The starting design is a 64-residue minibinder for which the model finds no reliable placement on its target, the sulfurtransferase complex subunit TusC from Oceanospirillaceae. All structures and binding effects described here are computed, not measured.

Target sequence: MNSPKNILLMSRRAPYGSSAARDLLDIALTCSVFEQNVALLLLDDGVLQLLANQDPQVIQQKNLNSLQSSLSLYDIEKIYIDADALEHHGLSHSELHIPVTLLTKIEISQLIANSDIVLTV

Starting design: GPQVIDLTYILDAVFDPENGQVIFPEPDGSETVVDVPDPENFTLEDLFEQIPAKVREVVLKILQ

Each candidate is made from the parent sequence, the best design up to that point, and compared with it. Residues belong to the binder unless identified as the target's.

## Candidate 1

Problem: What does P2Y/L7I, a pair of loop substitutions, do to the starting design?

Solution: It scores below the parent sequence. Neither design settles into a trustworthy pose, so contacts cannot explain the difference.

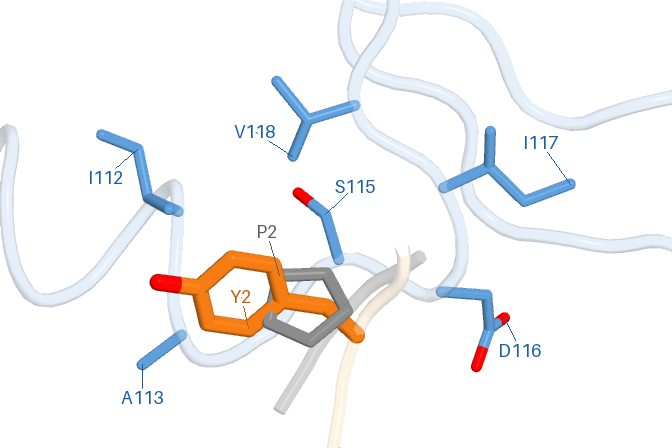
P2Y near target I112, D116 and V118, with the old side chain gray, the new one orange and target residues blue. These views use one predicted model apiece and draw its polar contacts as dashes; the text goes by what most predictions agree on, which may be fewer bonds.

## Candidate 2

Problem: How does V4E/L60H/I62V, spanning the first strand and second helix, compare?

Solution: It is predicted to be neutral and is not kept. The model does place this variant, with H60 against target F34, V62 against target I117 and E4 grazing target V118, but these contacts bring no evident advantage.

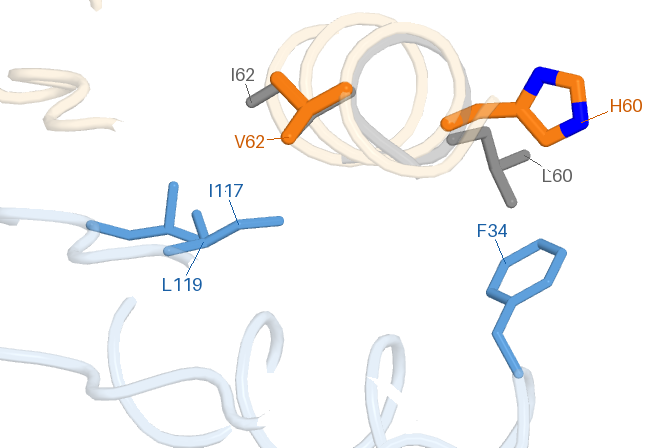
L60H/I62V beside target F34, I117 and L119.

## Candidate 3

Problem: T8S/L60F/L63Q alters both helices. What follows?

Solution: The candidate scores about level with the parent sequence, which stays. Placement is uncertain before and after, leaving no contacts to interpret.

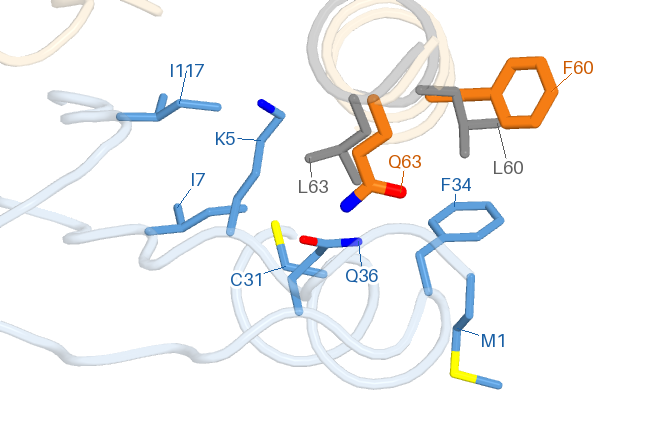
L60F/L63Q with target C31, F34 and Q36.

## Candidate 4

Problem: I5K/L7R/T8V adds two positive charges and removes a hydroxyl. What is the effect?

Solution: The set is predicted to be deleterious. With no dependable pose for either sequence, the structural reason is unknown.

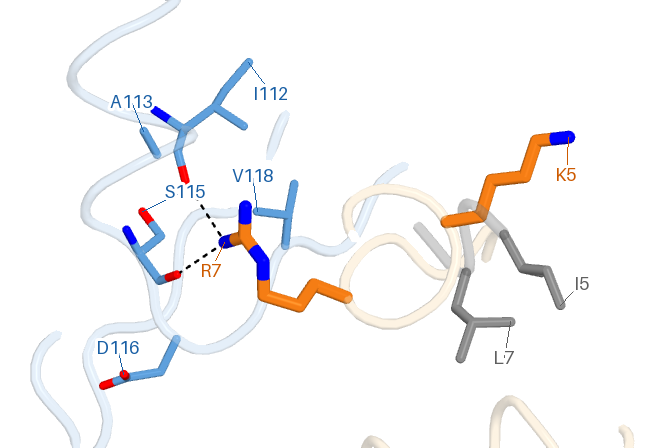
I5K/L7R near target I112, D116 and V118, with the old binder laid onto the new pose.

## Candidate 5

Problem: I5V/L11D/P52R trims a strand residue and puts a charge in each helix. How does it fare?

Solution: This is a large predicted gain, and the candidate becomes the parent sequence. The binder now has a defined position. V5 forms backbone hydrogen bonds with target V118 and T120, pairing the two strands, and rests against target L119. D11 makes a salt bridge with target R13, and R52 another with target D26. Each also has a like-charged neighbor, target D23 and R22 respectively.

Strand pairing and complementary charges plausibly work together, and removing proline may steady the second helix, but no single substitution can take the credit.

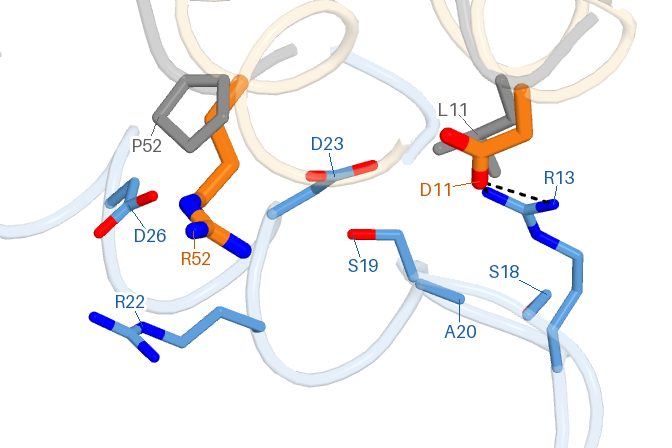
L11D/P52R among target R13, R22, D23 and D26.

## Candidate 6

Problem: What happens when F48L/L63S shrinks two side chains in the second helix?

Solution: Binding is predicted to weaken greatly. F48 lies against target S18 and S19, whereas L48 only brushes the latter. L63 meets target C31 and F34, while S63 merely skims target K5. Withdrawing leucine from that hydrophobic patch is a likely cost, though the two effects are not separated.

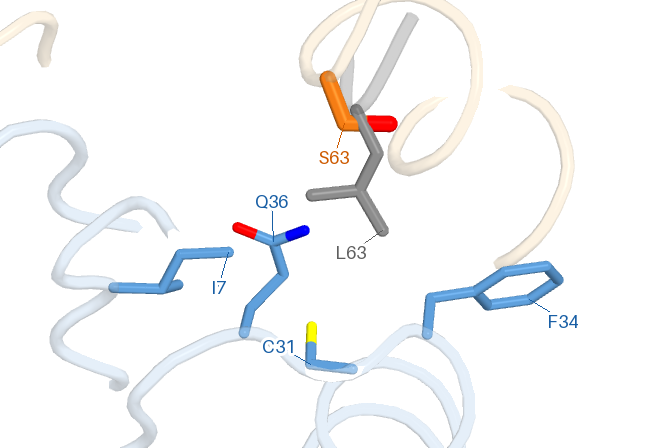
L63S beside target I7, C31, F34 and Q36.

## Candidate 7

Problem: V55I/L60I keeps two helix positions aliphatic. Does it matter?

Solution: It scores above the parent sequence and replaces it. V55 contacts target I27, and the longer I55 reaches target D23 as well. I60 keeps leucine's contact with target F34 but gives up target T30. Fuller packing at position 55 may explain the gain, although that substitution is not tested alone.

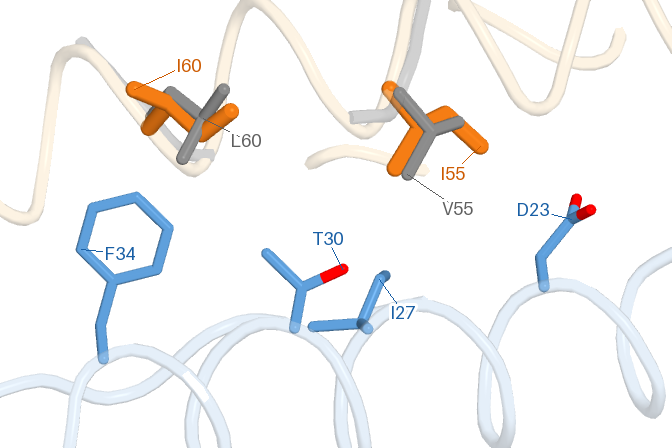
V55I/L60I with target D23, I27, T30 and F34.

## Candidate 8

Problem: How does P2A/Q3S, near the binder's N-terminus, compare?

Solution: The result is a predicted loss. S3 retains the backbone hydrogen bonds of Q3 to target D116 and V118. P2, however, sits against target I112 and V118, while A2 meets target S115 instead, so the lost hydrophobic contact is the likelier cause.

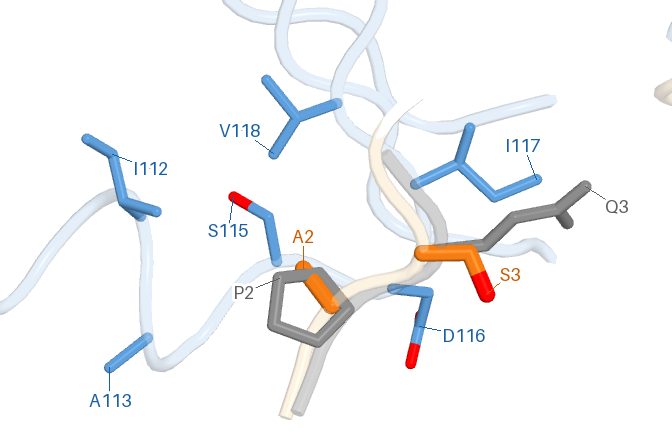
P2A/Q3S near target I112, S115, D116 and V118.

## Candidate 9

Problem: L7F/F48L/I51V enlarges one hydrophobic side chain and shrinks two. What is the balance?

Solution: Predicted binding is about unchanged, and the parent sequence stays. F7 keeps leucine's contact with target L119 and backbone bond to target T120, adding target I27 and V121. L48 loosens from target S19, and V51 loses already faint contacts. Elsewhere, R52 gains a salt bridge to target D26 while P2 leaves target I112.

Gains and losses may cancel. Since F48L is tolerated here, L63S looks the more probable culprit in candidate 6.

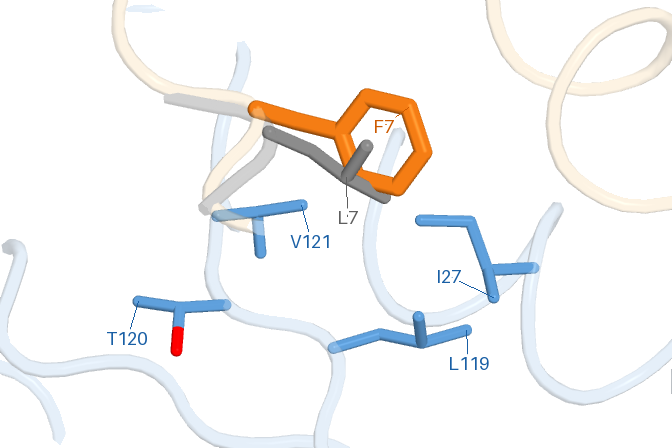
L7F with target I27, L119, T120 and V121.

## Candidate 10

Problem: What comes of P2F/D6T, which adds an aromatic ring and removes a charge?

Solution: The candidate is far less likely to bind, by the model. F2 keeps proline's partners and adds target A113 and D116, while T6, like D6, hardly reaches target T120. V4 loses its hold on target V118. These changes do not readily explain so large a drop, and touching more residues need not mean a better fit.

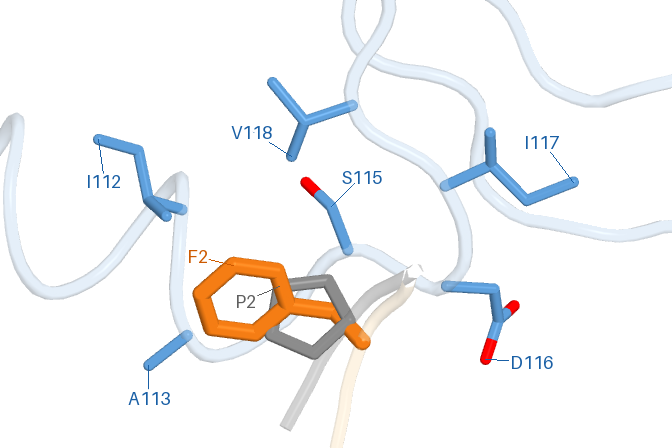
P2F beside target I112, A113, D116 and V118.

## Candidate 11

Problem: How does the first strand respond to Q3K/V4I?

Solution: The pair is predicted to be neutral and is not carried forward. K3 makes the same backbone bonds as Q3 to target D116 and V118, and I4 touches target V118 more lightly than valine does. Position 3 binds through its main chain, which probably gives its side chain some freedom.

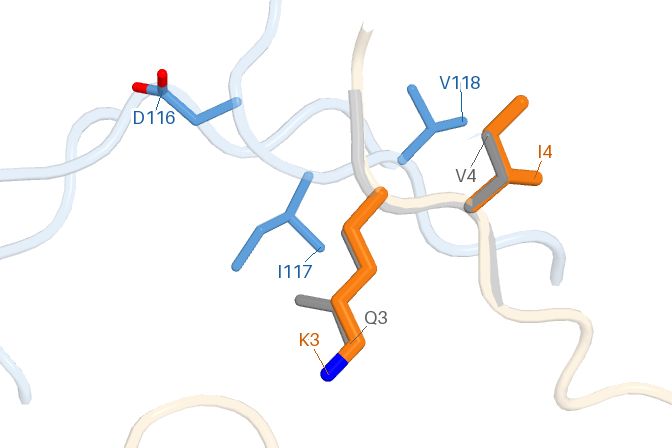
Q3K/V4I along target D116, I117 and V118.

## Candidate 12

Problem: D6Y/R52Y/I60L introduces two tyrosines and restores a leucine. Where does it rank?

Solution: It scores far below the parent sequence. Y6 leans more firmly on target T120, and L60 regains target T30. Y52 replaces a like-charge approach to target R22 with a hydrogen bond and also contacts target S19 and D23. However, V4 slips from target V118 and L63 from target F34. The bulky rings may unsettle packing elsewhere, but the contacts give no firm explanation.

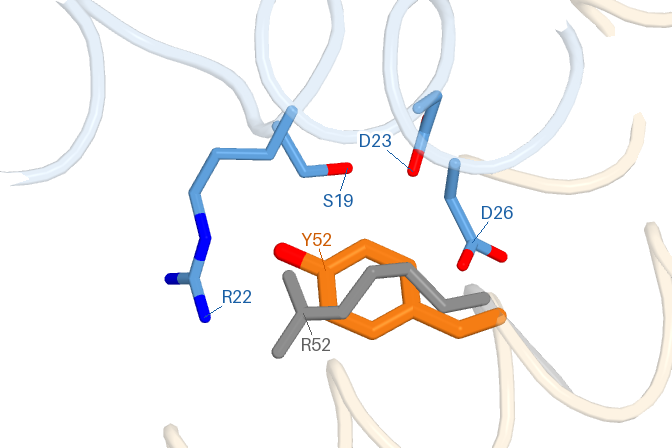
R52Y among target S19, R22, D23 and D26.

## Candidate 13

Problem: D11S/R56A/I60N removes two charges and makes a hydrophobic position polar. What is the result?

Solution: It is predicted to strengthen binding and becomes the parent sequence. D11 pairs with target R13 but lies near the negative target D23. S11 hydrogen-bonds to both, using a backbone bond for the latter. A56 surrenders arginine's salt bridge to target D26, and N60 still meets target F34.

Elsewhere, L7 gains target I27, T8 gains a backbone bond to target T120, and F48 shifts from target S19 to R22, while V4 and I55 lose some packing. A neutral hydroxyl may suit a site flanked by opposite charges, though serine's share is not isolated.

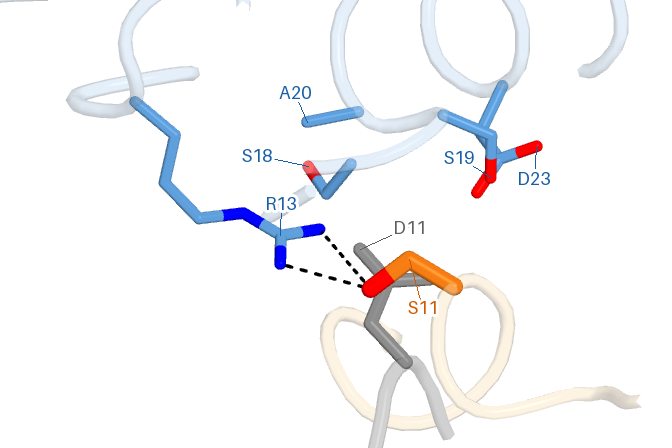
D11S near target R13, A20 and D23.

## Candidate 14

Problem: T8W/R52N/I55R adds a large ring and moves an arginine along the second helix. How does it do?

Solution: A large predicted loss follows. R55 forms salt bridges with target D23 and D26 but lacks isoleucine's contact with target T30, and N52 scarcely reaches target D26. W8 loses threonine's contact with target R13 and backbone bond to target T120. S11 also lets go of target R13. The new charge pairs apparently cannot make up for the wider disruption.

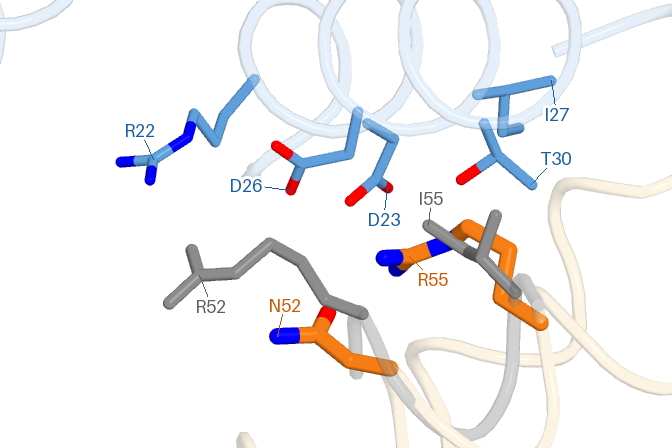
R52N/I55R with target R22, D23, D26, I27 and T30.

## Candidate 15

Problem: What does the added polarity of Q3R/I10Q/F48D bring?

Solution: The set is predicted to be strongly deleterious. R3 preserves the strand bonds, and Q10 hydrogen-bonds to target D23, which I10 only grazes. D48 meets target S19, where F48 lies against target R22. Meanwhile L7 loses target I27, and T8 loses target R13 and T120. Replacing two hydrophobic helix residues may disturb the binder's own packing and thus its seating.

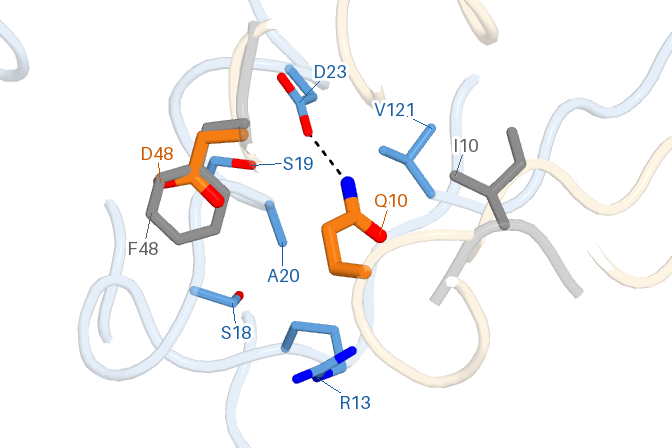
I10Q/F48D near target S18, S19, A20 and D23, with the old binder laid onto the new pose.

## Candidate 16

Problem: How does V4M/L7I/T8W, with three hydrophobic replacements, compare?

Solution: By the model, it is much less likely to bind. M4 engages target V118 more fully, I7 trades target I27 for V121, and W8 keeps the backbone bond to target T120. Yet S11 loses its hydrogen bond to target R13, and I55 leaves target D26 and T30. Both T8W candidates lose that S11 bond, suggesting that tryptophan crowds this corner.

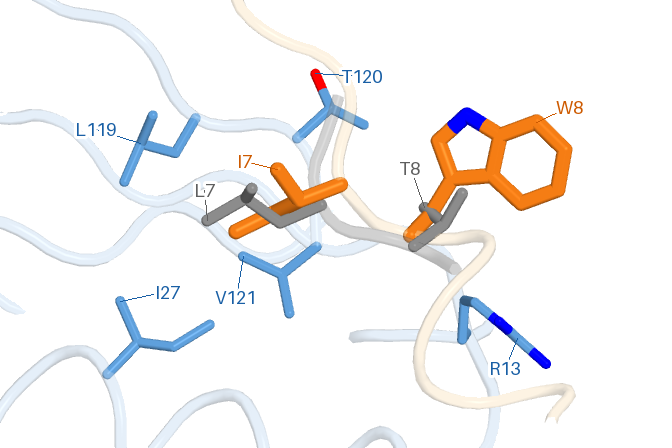
L7I/T8W beside target R13, I27, T120 and V121.

## Candidate 17

Problem: P2L/L7Q/S11K changes two loop positions and the first helix. What happens?

Solution: Predicted binding falls sharply, and the model can no longer place the binder with confidence. In the parent sequence, P2 and L7 cover hydrophobic target residues and S11 bonds to target R13. Glutamine may be too polar for target I27 and L119, and lysine may repel that arginine, but there is no reliable pose to confirm either idea.

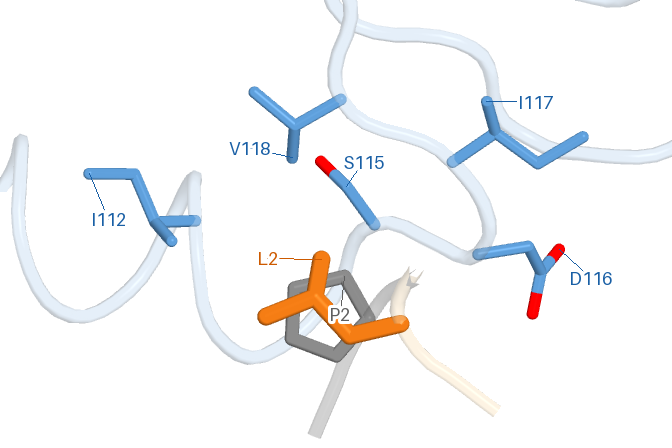
P2L near target I112, D116 and V118.

## Candidate 18

Problem: S11D/D35E/N60I restores two earlier residues and lengthens an acidic side chain. Where does it land?

Solution: It scores below the parent sequence. D11 regains its salt bridge to target R13, along with its closeness to target D23. Position 60 contacts target F34 either way, and position 35 has no lasting target contact. V4, I55 and V59 gain packing, but the L7, T8 and F48 contacts acquired in candidate 13 disappear. This supports a preference for serine at position 11, though positions 11 and 60 again change together.

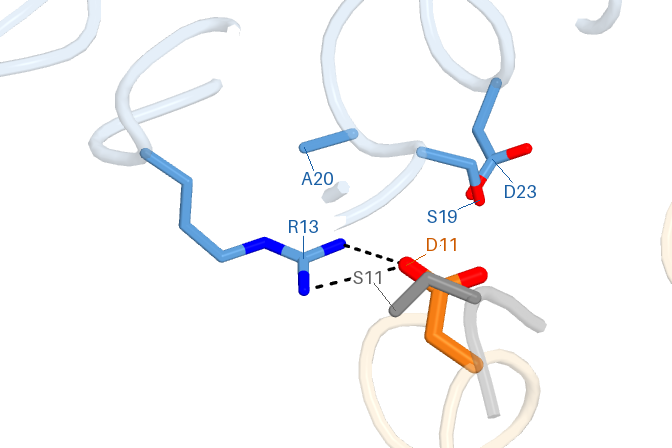
S11D with target R13, S19, A20 and D23.

## Candidate 19

Problem: L7S/R52Y/N60T introduces three hydroxyl groups. What is the effect?

Solution: The combination is predicted to weaken binding greatly. S7 keeps the backbone bond to target T120 but loses leucine's contacts with target I27 and L119. Y52 still lies against target D26, without arginine's complementary charge. T60 only brushes target F34, and I55 leaves target T30. Reduced hydrophobic packing is a plausible cause.

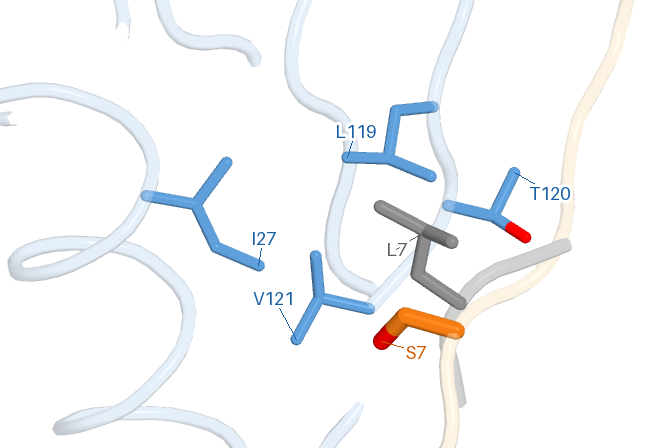
L7S beside target I27, L119, T120 and V121.

## What the target favors

The best design overall is candidate 13. It carries I5V/L11S/P52R/V55I/R56A/L60N relative to the start, scores far above it and has a confidently predicted interface.

Final sequence: GPQVVDLTYISDAVFDPENGQVIFPEPDGSETVVDVPDPENFTLEDLFEQIRAKIAEVVNKILQ

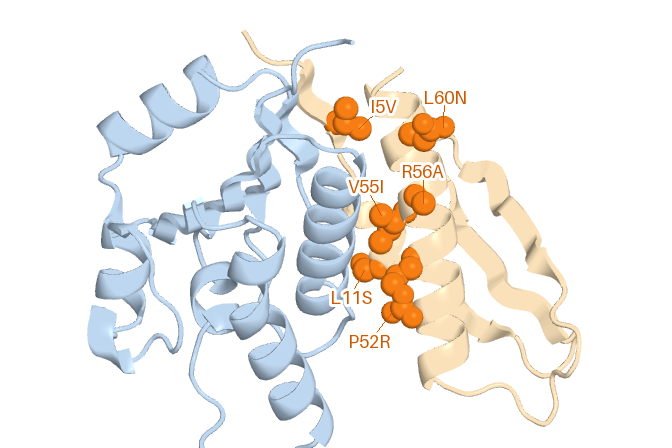
The whole final complex, with the target pale blue, the binder pale orange and side chains that differ from the start as orange spheres.

The predictions favor a binder that pairs its backbone with the target's C-terminal strand: Q3, V5, L7 and T8 hydrogen-bond along target D116, V118 and T120. Nonpolar side chains support that pairing, with P2 on target I112 and V118, V5 on target L119, and L7 on target I27 and L119. Nearby, compact threonine at position 8 and neutral serine at position 11 appear to suit the area around target R13 and D23.

The second helix supplies the other main surface. The favored design has aromatic F48 against target R22, positive R52 beside target D26, and aliphatic I55 on target I27 and T30. Hydrophobic V59, I62 and L63 together cover target C31, F34 and I117. Position 60 can contact target F34 with a polar side chain, and the salt bridge from position 56 appears dispensable.

The predictions disfavor candidates with polar residues at position 7, tryptophan at 8, lysine at 11, aspartate at 48, arginine at 55 or serine at 63, as well as those replacing P2 or R52. These preferences are inferred from grouped substitutions. Taken together, they favor preserving strand pairing and hydrophobic packing over adding a bulky ring or salt bridge at their expense.